Nanobody replacements against a Cytophagales arabinanase C-terminal domain protein

The surface this nanobody covers is a patch of strands and adjoining loops, where methionine, phenylalanine and leucine side chains lie among glycines and a few polar groups. It belongs to an extracellular endo-alpha-(1->5)-L-arabinanase C-terminal domain-containing protein from Cytophagales. Every structure and binding outcome here is computed, and none is measured.

Target sequence: MKTILLFCSLIFGLIFTTKAQTSIDITGTWIVQVETDMGSGTPTFVLKQEGEKITGTYTGTFGTSEVTGTLKGEVLHLEISIDGNTLRYDGTASATELKGKVDLAGMATGTFVGKKK

Starting nanobody: QVQLVETGGGLVQAGGSLRLSCATSGFSILLASGGWYRQAPGKERELVASINIFGGTDYADSVKGRFTISRDNAKNTISLEMNSLKPDDTAVYYCNILQKPRGRIENWGQGTQVTVSS

This is the structural model for those sequences.
Amino acid sequence: MKTILLFCSLIFGLIFTTKAQTSIDITGTWIVQVETDMGSGTPTFVLKQEGEKITGTYTGTFGTSEVTGTLKGEVLHLEISIDGNTLRYDGTASATELKGKVDLAGMATGTFVGKKK
Amino acid sequence: QVQLVETGGGLVQAGGSLRLSCATSGFSILLASGGWYRQAPGKERELVASINIFGGTDYADSVKGRFTISRDNAKNTISLEMNSLKPDDTAVYYCNILQKPRGRIENWGQGTQVTVSS
Repeated sequence: MKTILLFCSLIFGLIFTTKAQTSIDITGTWIVQVETDMGSGTPTFVLKQEGEKITGTYTGTFGTSEVTGTLKGEVLHLEISIDGNTLRYDGTASATELKGKVDLAGMATGTFVGKKK
Repeated sequence: QVQLVETGGGLVQAGGSLRLSCATSGFSILLASGGWYRQAPGKERELVASINIFGGTDYADSVKGRFTISRDNAKNTISLEMNSLKPDDTAVYYCNILQKPRGRIENWGQGTQVTVSS
């Protein structure tokens, strides 16, 4: 009987770790630092997450409005409509940080970093 | 279509004050930058003061400490408060609103004359 050595079994065990991290929960109050080519601001987002759906409230320099968006794995998209202008936040999320790029209706572009309050 | 109307110009003695106002209609200034420019006879138009979408301001050195730009997004206005006026401030003053939806859209008013007598 030829003994086939099971050297590969340990490697496959590490590959099959669970991917449950897609259940990141960003519900809460976030203080978001925005830096753009036209200046900076610190809006507050009060977010509620239901599955991949994000809803909430934006409060900042441009007033108060509803937030809509998605979180798909770590991929975050948030959208605010104010006076017919769309503000877009696109990036990544963890339990403690939101970060990415902002587009303020084509009027300003830049980056954001959010921390949970 | 955007319309800009400058008001508040006139004749004033040196050391006096004026408040210029730029009323906008046809679009919201909420996500626009604004500025005041001036042009004296025989000179090129120059930036006097600017205000960005976040309310941050910048001033020409010749007017720092004397002029204050402000915005009122609810009233759709941009204003220039001018104090300690000098004869060298004599010019036509223009309001400018800058939008940037995939490019630049600039709008200018017709201007308001400011004349400072010595």

Numbering is sequential along each chain rather than by an antibody scheme. At the start, binder L30 and L31 in CDR1 and I53 and F54 in CDR2 gather around target F62. Binder N52 hydrogen bonds to the backbone of target M38. In CDR3, binder Q99, K100 and P101 rest against target M107, and K100 forms a salt bridge with target D37. Each variant is made from the working design, the best so far, and compared with it.

Variant 1. Predicted affinity after replacing F with Y at position 54, in CDR2, turns out higher. The phenylalanine lies against target T36, M38, G39, S40, G41, F62 and L104. Tyrosine gives up T36 and M38, keeps the rest and reaches T61. Glycines leave the backbone exposed for a flat ring to lie on, and the added hydroxyl may suit the polar groups nearby, although no hydrogen bond from it is seen. Y54 enters the working design.

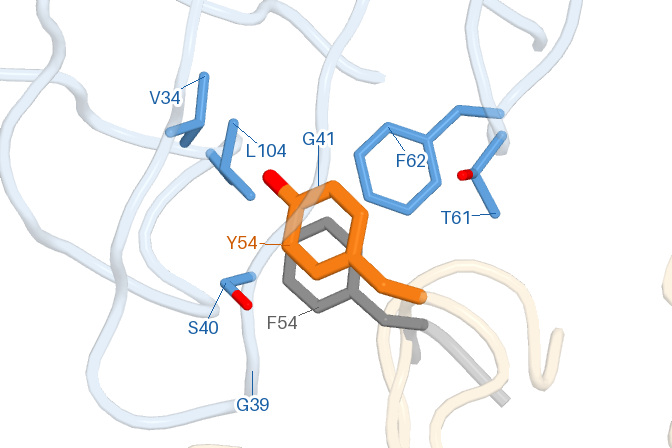
F to Y at position 54 beside target G39, S40, T61 and F62, with the old side chain gray, the new one orange and target residues blue. In every panel, a dashed line is a polar contact in that particular model; a bond that most other predictions lack is treated as absent in the text.

Variant 2. Placing Y to D at position 54 in the working design shifts predicted binding very unfavorably. The model finds no reliable arrangement for the complex, so there are no new contacts to read. Aspartate probably fails to cover the glycine-rich strand and brings a charge close to target F62 and L104. Y54 stays.

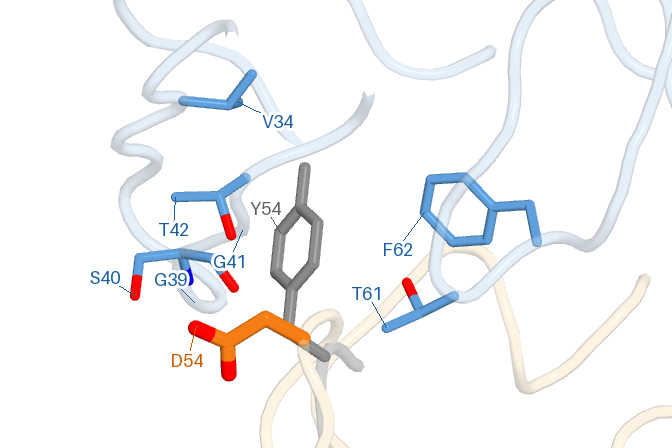
Y to D at position 54, with target G39, S40, G41, T61 and F62.

Variant 3. In this model, L to V at position 30, in CDR1, appears to leave the binder better at binding the target. Both side chains touch target F62, and the differences lie elsewhere. Binder S28 meets target D83, binder L31 reaches target L87, and binder N52 recovers its hydrogen bond to the M38 backbone. Binder L31 and P101 lose target M107, and Y54 loses G41. The shorter side chain may let CDR1 settle more comfortably. V30 is carried forward.

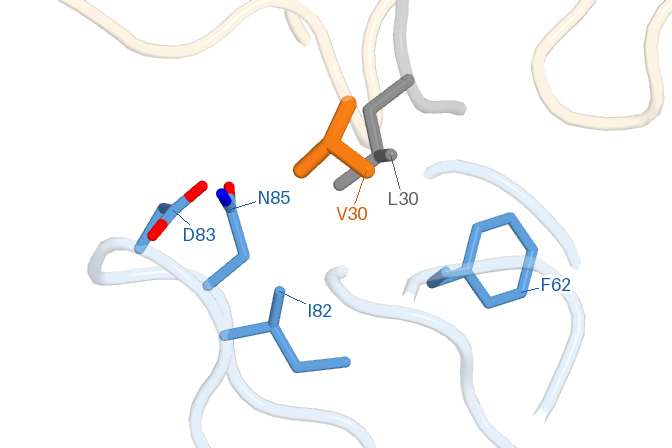
L to V at position 30, with target F62, I82, D83 and N85.

Variant 4. With L to T at position 31, in CDR1, the target is expected to find the binder an essentially unchanged partner. Leucine touches target F62, N85, L87 and A105, whereas threonine keeps only A105. Binder V30 picks up target I82, which may compensate, but the contacts do not really explain why the loss costs so little. L31 stays.

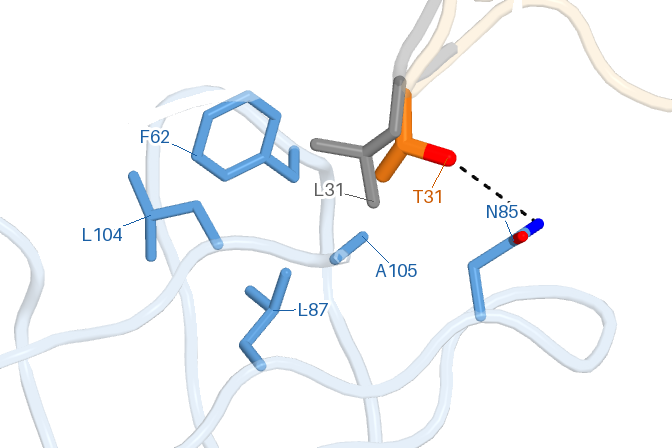
L to T at position 31, with target F62, N85, L87 and A105.

Variant 5. Computed affinity following L to Y at position 31 is far lower, and the binder can no longer be placed with confidence. A long, rigid ring is plausibly too much for the space leucine occupies among target F62, N85, L87 and A105. The replacement is dropped.

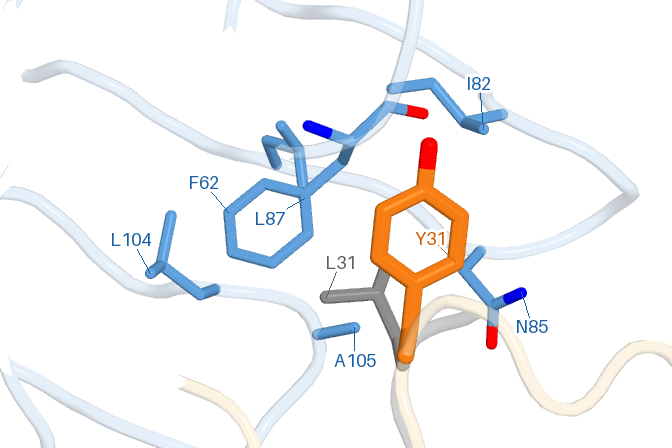
L to Y at position 31, laid onto the earlier design's pose, with target F62, N85, L87 and A105.

Variant 6. Replacing Y with N at position 54 moves predicted binding sharply down. Tyrosine here covers target M38, G39, S40, T61, F62 and L104, while the asparagine variant yields no dependable complex. Because asparagine is neutral, charge alone is unlikely to explain the aspartate result, and the missing ring is the likelier common cause. Y54 is retained.

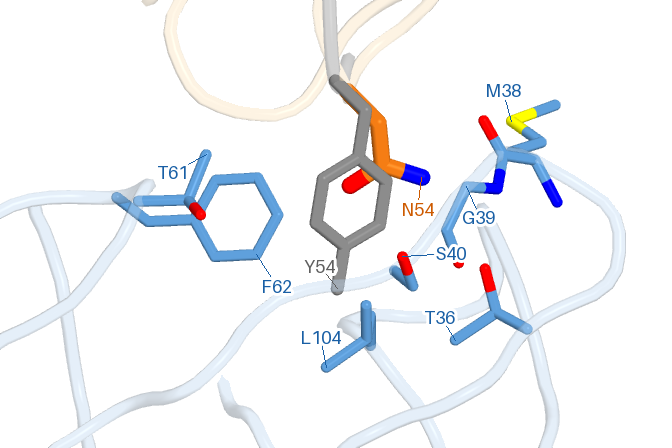
Y to N at position 54, laid onto the earlier design's pose, with target M38, G39, S40 and F62.

Variant 7. In the model, L to M at position 31 together with G to A at position 34 leaves the binder better at binding. Methionine keeps leucine's contacts with target F62, N85, L87 and A105 and extends to L104, as a flexible, unbranched chain can. Binder V30 gains target I82 and D83. Binder position 34 has no persistent contact with the target before or after, though alanine could stiffen the end of CDR1. The credit cannot be divided, and both replacements join the working design.

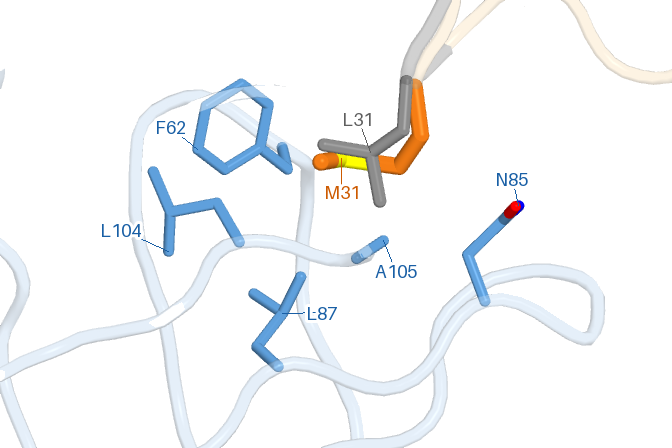
L to M at position 31, with target F62, N85, L87, L104 and A105.

Variant 8. If S to I at position 33 is built into CDR1, the target is predicted to find the binder a tighter partner. Serine only grazes target M107, while isoleucine sits against both M107 and M38. The gain probably comes from covering these methionines with a nonpolar side chain in place of a small hydroxyl group. I33 is carried forward.

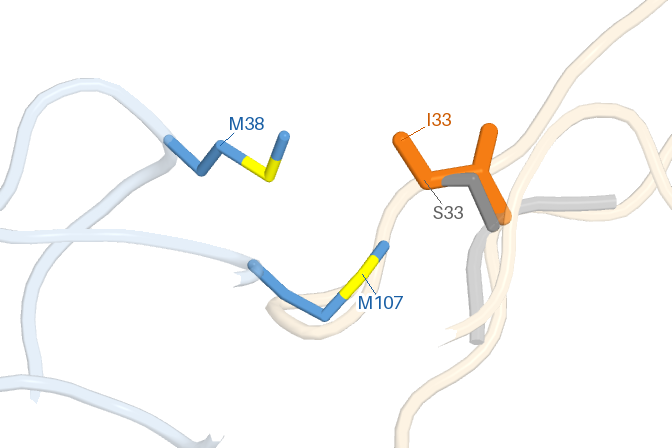
S to I at position 33, with target M38 and M107.

Variant 9. Modelled affinity after Q to S at position 99, in CDR3, comes out lower. Glutamine lies along target M107, and serine scarcely reaches it. Both are polar, so the loss of length is the likely cause. Q99 stays.

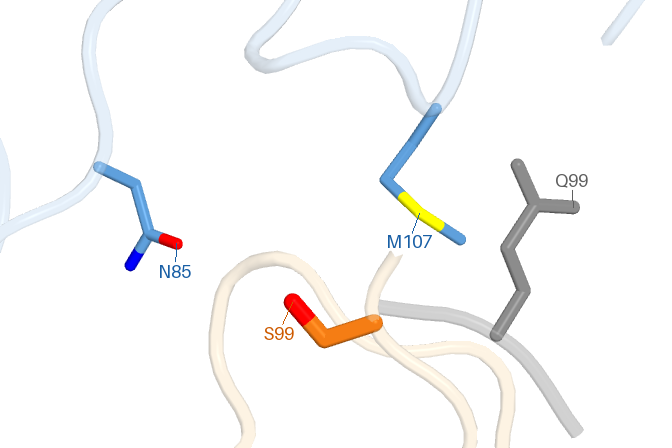
Q to S at position 99, with the old binder laid onto the new pose, near target N85 and M107.

Variant 10. Placing Q to L at position 99 and R to N at position 102, both in CDR3, leaves predicted binding about where it was. Leucine keeps the contact with target M107. Position 102 stays peripheral, brushing target G84 as arginine and N85 as asparagine, and binder M31 loses target A105. The result fits position 99 needing reach more than an amide, though the replacements could offset each other. Neither is kept.

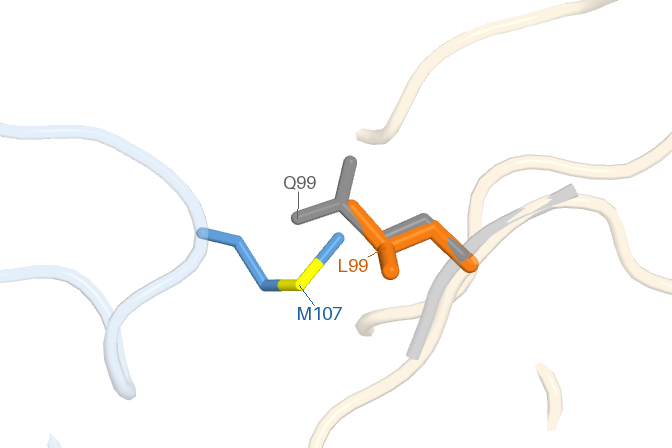
Q to L at position 99, with target M107.

Variant 11. In this model, P to L at position 101, in CDR3, appears to leave the binder worse at binding. Proline touches target A105 and M107, and leucine only M107. Binder Q99 also loses M107, and binder I53 loses target M38. These wider losses suggest that proline's constrained backbone helps hold the loop, and the binder with it, in position. P101 stays.

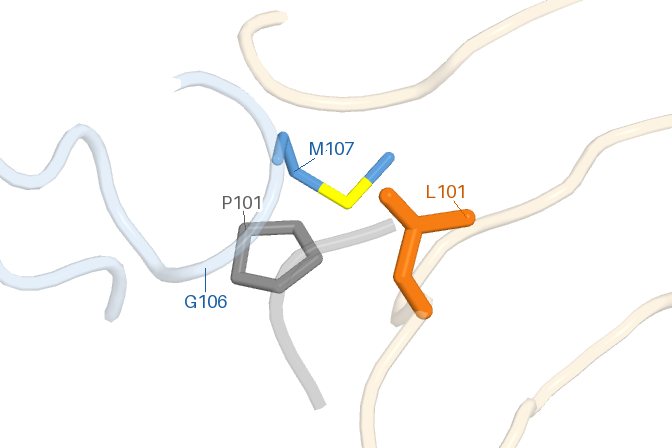
P to L at position 101, with the old binder laid onto the new pose, near target G106 and M107.

Variant 12. Given Y to H at position 54, the target is predicted to find the binder a much looser partner. Histidine still touches target T36, M38, G39, S40 and F62 but misses T61 and L104. Binder M31 loses target A105 and I53 loses M38, while P101 gains N85. Aromatic character alone seems insufficient, and the site appears to favor the larger, less polar ring of phenylalanine or tyrosine. Y54 remains.

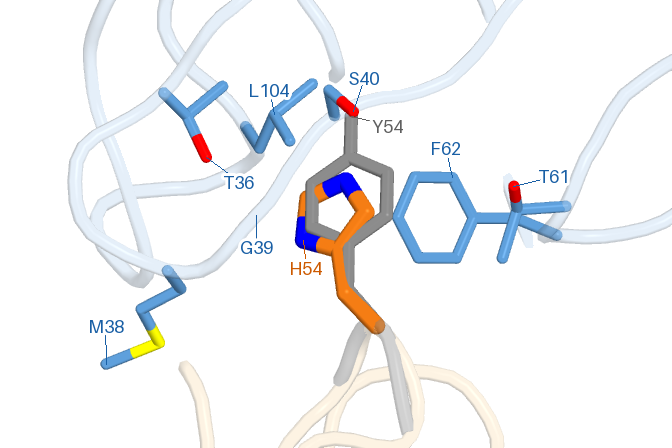
Y to H at position 54, with target M38, S40, T61, F62 and L104.

Variant 13. Predicted affinity following Y to H at position 54 plus Q to W at position 99 is far lower. No credible complex emerges to compare with tyrosine's broad footprint or glutamine's contact with target M107. Histidine alone already carries a large penalty, so tryptophan cannot be judged beyond saying that it offers no rescue. Both are dropped.

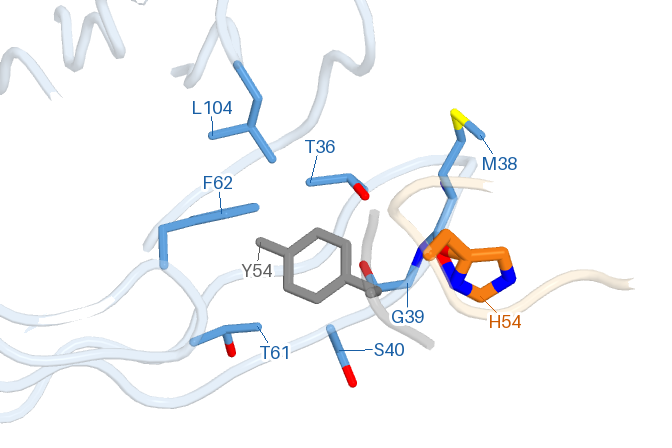
Y to H at position 54, with target T36, M38, G39, S40 and F62.

Variant 14. Introducing V to F at position 30 shifts computed binding strongly against the binder. Phenylalanine touches target F62 and I82 just as valine does, while binder M31 loses target A105 and P101 gains N85. These small changes do not account for so large a drop. Since valine also outperforms leucine, crowding is a reasonable guess. V30 stays.

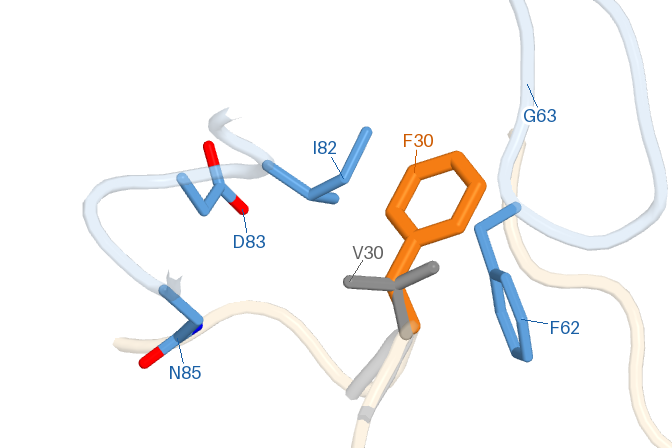
V to F at position 30, with target F62, I82, D83 and N85.

Variant 15. In the model, M to W at position 31 leaves the binder much worse at binding. Tryptophan keeps all of methionine's partners and adds target M107, but the binder shifts on the target. Binder N52 gains target G39, and K100 forms a salt bridge with D37. Meanwhile binder S28 loses its hydrogen bond and packing with target D83, and V30 leaves I82. The bulky ring seems to lever CDR1 away from that edge of the site. M31 stays.

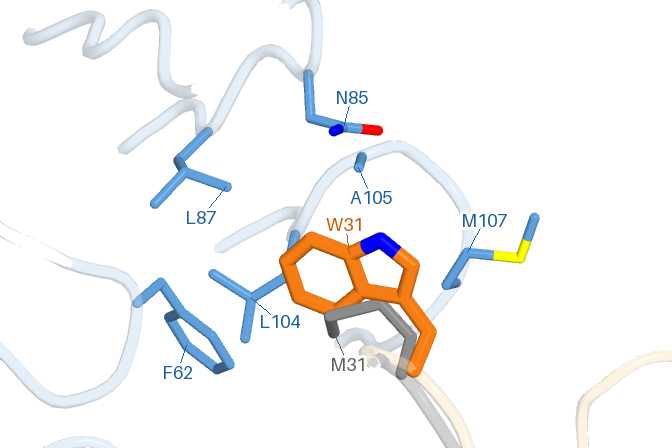
M to W at position 31, with the old binder laid onto the new pose, near target F62, L87, L104 and M107.

Variant 16. If Y to N at position 54 is made again, now with M31, I33 and A34 present, the target is predicted to find the binder a far looser partner. This time a complex is modelled, in which asparagine hydrogen bonds to the backbone of target M38 while binder N52 loses that bond. Binder P101 gains contact and R102 a hydrogen bond with target N85, and M31 loses A105. The new bonds apparently cannot make up for all the surface tyrosine covers. Y54 is retained.

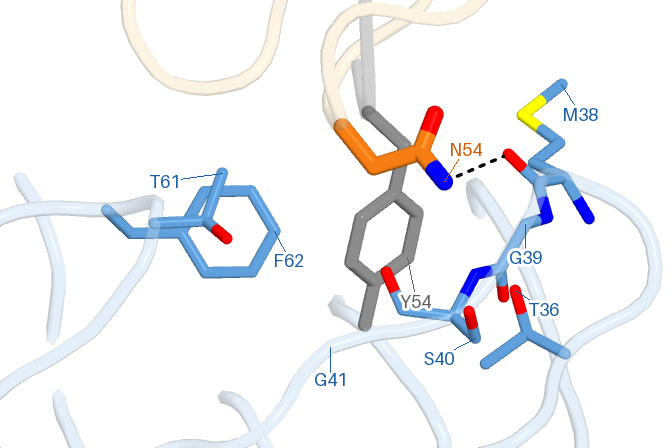
Y to N at position 54, with target T36, M38, G39, S40 and F62.

Variant 17. Computed affinity after M to Y at position 31 turns out far lower. Like tryptophan, tyrosine keeps the old partners and adds target M107, while binder S28 loses target D83 and V30 loses I82. CDR2 gains contacts with target G39 and G41 and a backbone hydrogen bond between binder I53 and target M38. A large ring at 31 again seems to unseat the start of CDR1, at a cost those gains do not cover. M31 stays.

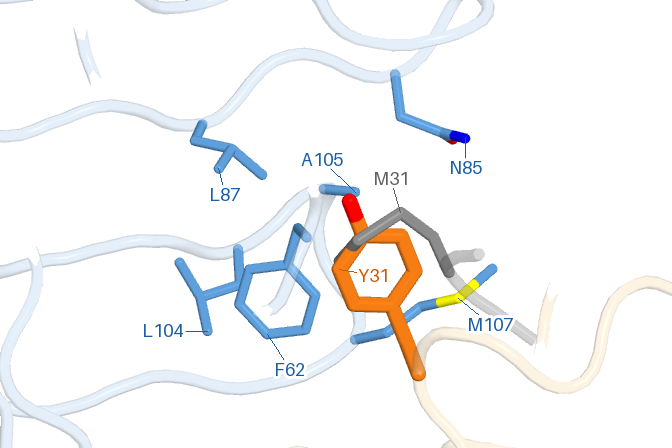
M to Y at position 31, with target F62, N85, L87, L104 and M107.

Variant 18. Placing I to F at position 53, in CDR2, leaves predicted binding roughly unchanged. Both side chains touch target M38, F62 and M107, and phenylalanine trades L104 for A108. Binder M31 loses target N85, which P101 gains, and Y54 loses T36. This nonpolar spot seems to have room for a ring without rewarding it. I53 stays.

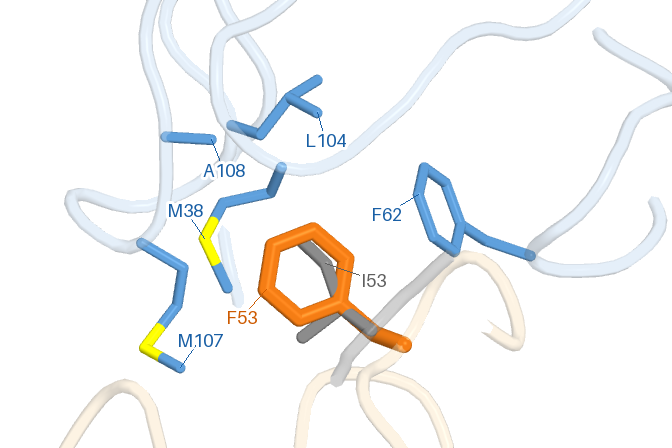
I to F at position 53, with target M38, F62, L104, M107 and A108.

Variant 19. In this model, V to T at position 30 leaves the binder about as good at binding as before. Threonine has nearly valine's shape and keeps target F62 and I82. Binder M31 gains target I82 and loses A105, and P101 gains N85. Compact size appears to matter more here than being wholly nonpolar. V30 stays.

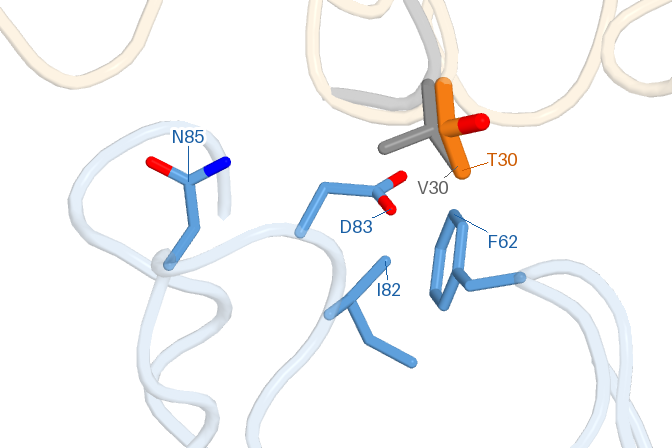
V to T at position 30, with target F62, I82, D83 and N85.

The best design overall is variant 8, which carries V30, M31, I33, A34 and Y54. Its predicted binding is far better than that of the starting nanobody, and its interface is modelled with confidence.

Final sequence: QVQLVETGGGLVQAGGSLRLSCATSGFSIVMAIAGWYRQAPGKERELVASINIYGGTDYADSVKGRFTISRDNAKNTISLEMNSLKPDDTAVYYCNILQKPRGRIENWGQGTQVTVSS

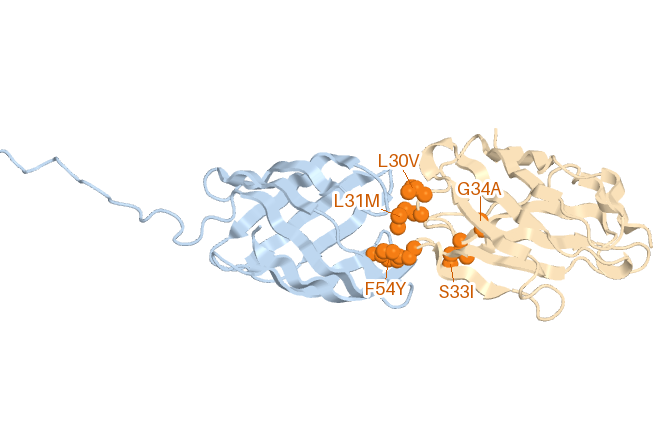
The whole final complex, with the target pale blue, the binder pale orange and the side chains that differ from the start as orange spheres.

The predictions favor close, mostly nonpolar cover of target M38, F62, L104 and M107, with each side chain sized to its place. Binder position 54 needs a six-membered ring, preferably tyrosine, across the G39 and S40 strand and against F62. Position 30 favors compact valine or threonine beside target F62 and I82. Position 31 accepts leucine or threonine, and the best design uses methionine, tested only together with A34. Isoleucine at 33 spans the target's M38 and M107, and position 53 takes isoleucine or phenylalanine. In CDR3, the model favors proline at 101 and a side chain at 99 long enough to reach target M107. Hydrogen bonds from binder S28 to target D83 and from N52 to the M38 backbone flank this core.

The predictions argue against aspartate, asparagine or histidine at 54, aromatic rings at 30 or 31, serine at 99 and leucine at 101. Extra contacts or hydrogen bonds bring no predicted benefit when they come at the price of the ring at 54 or the seating of CDR1.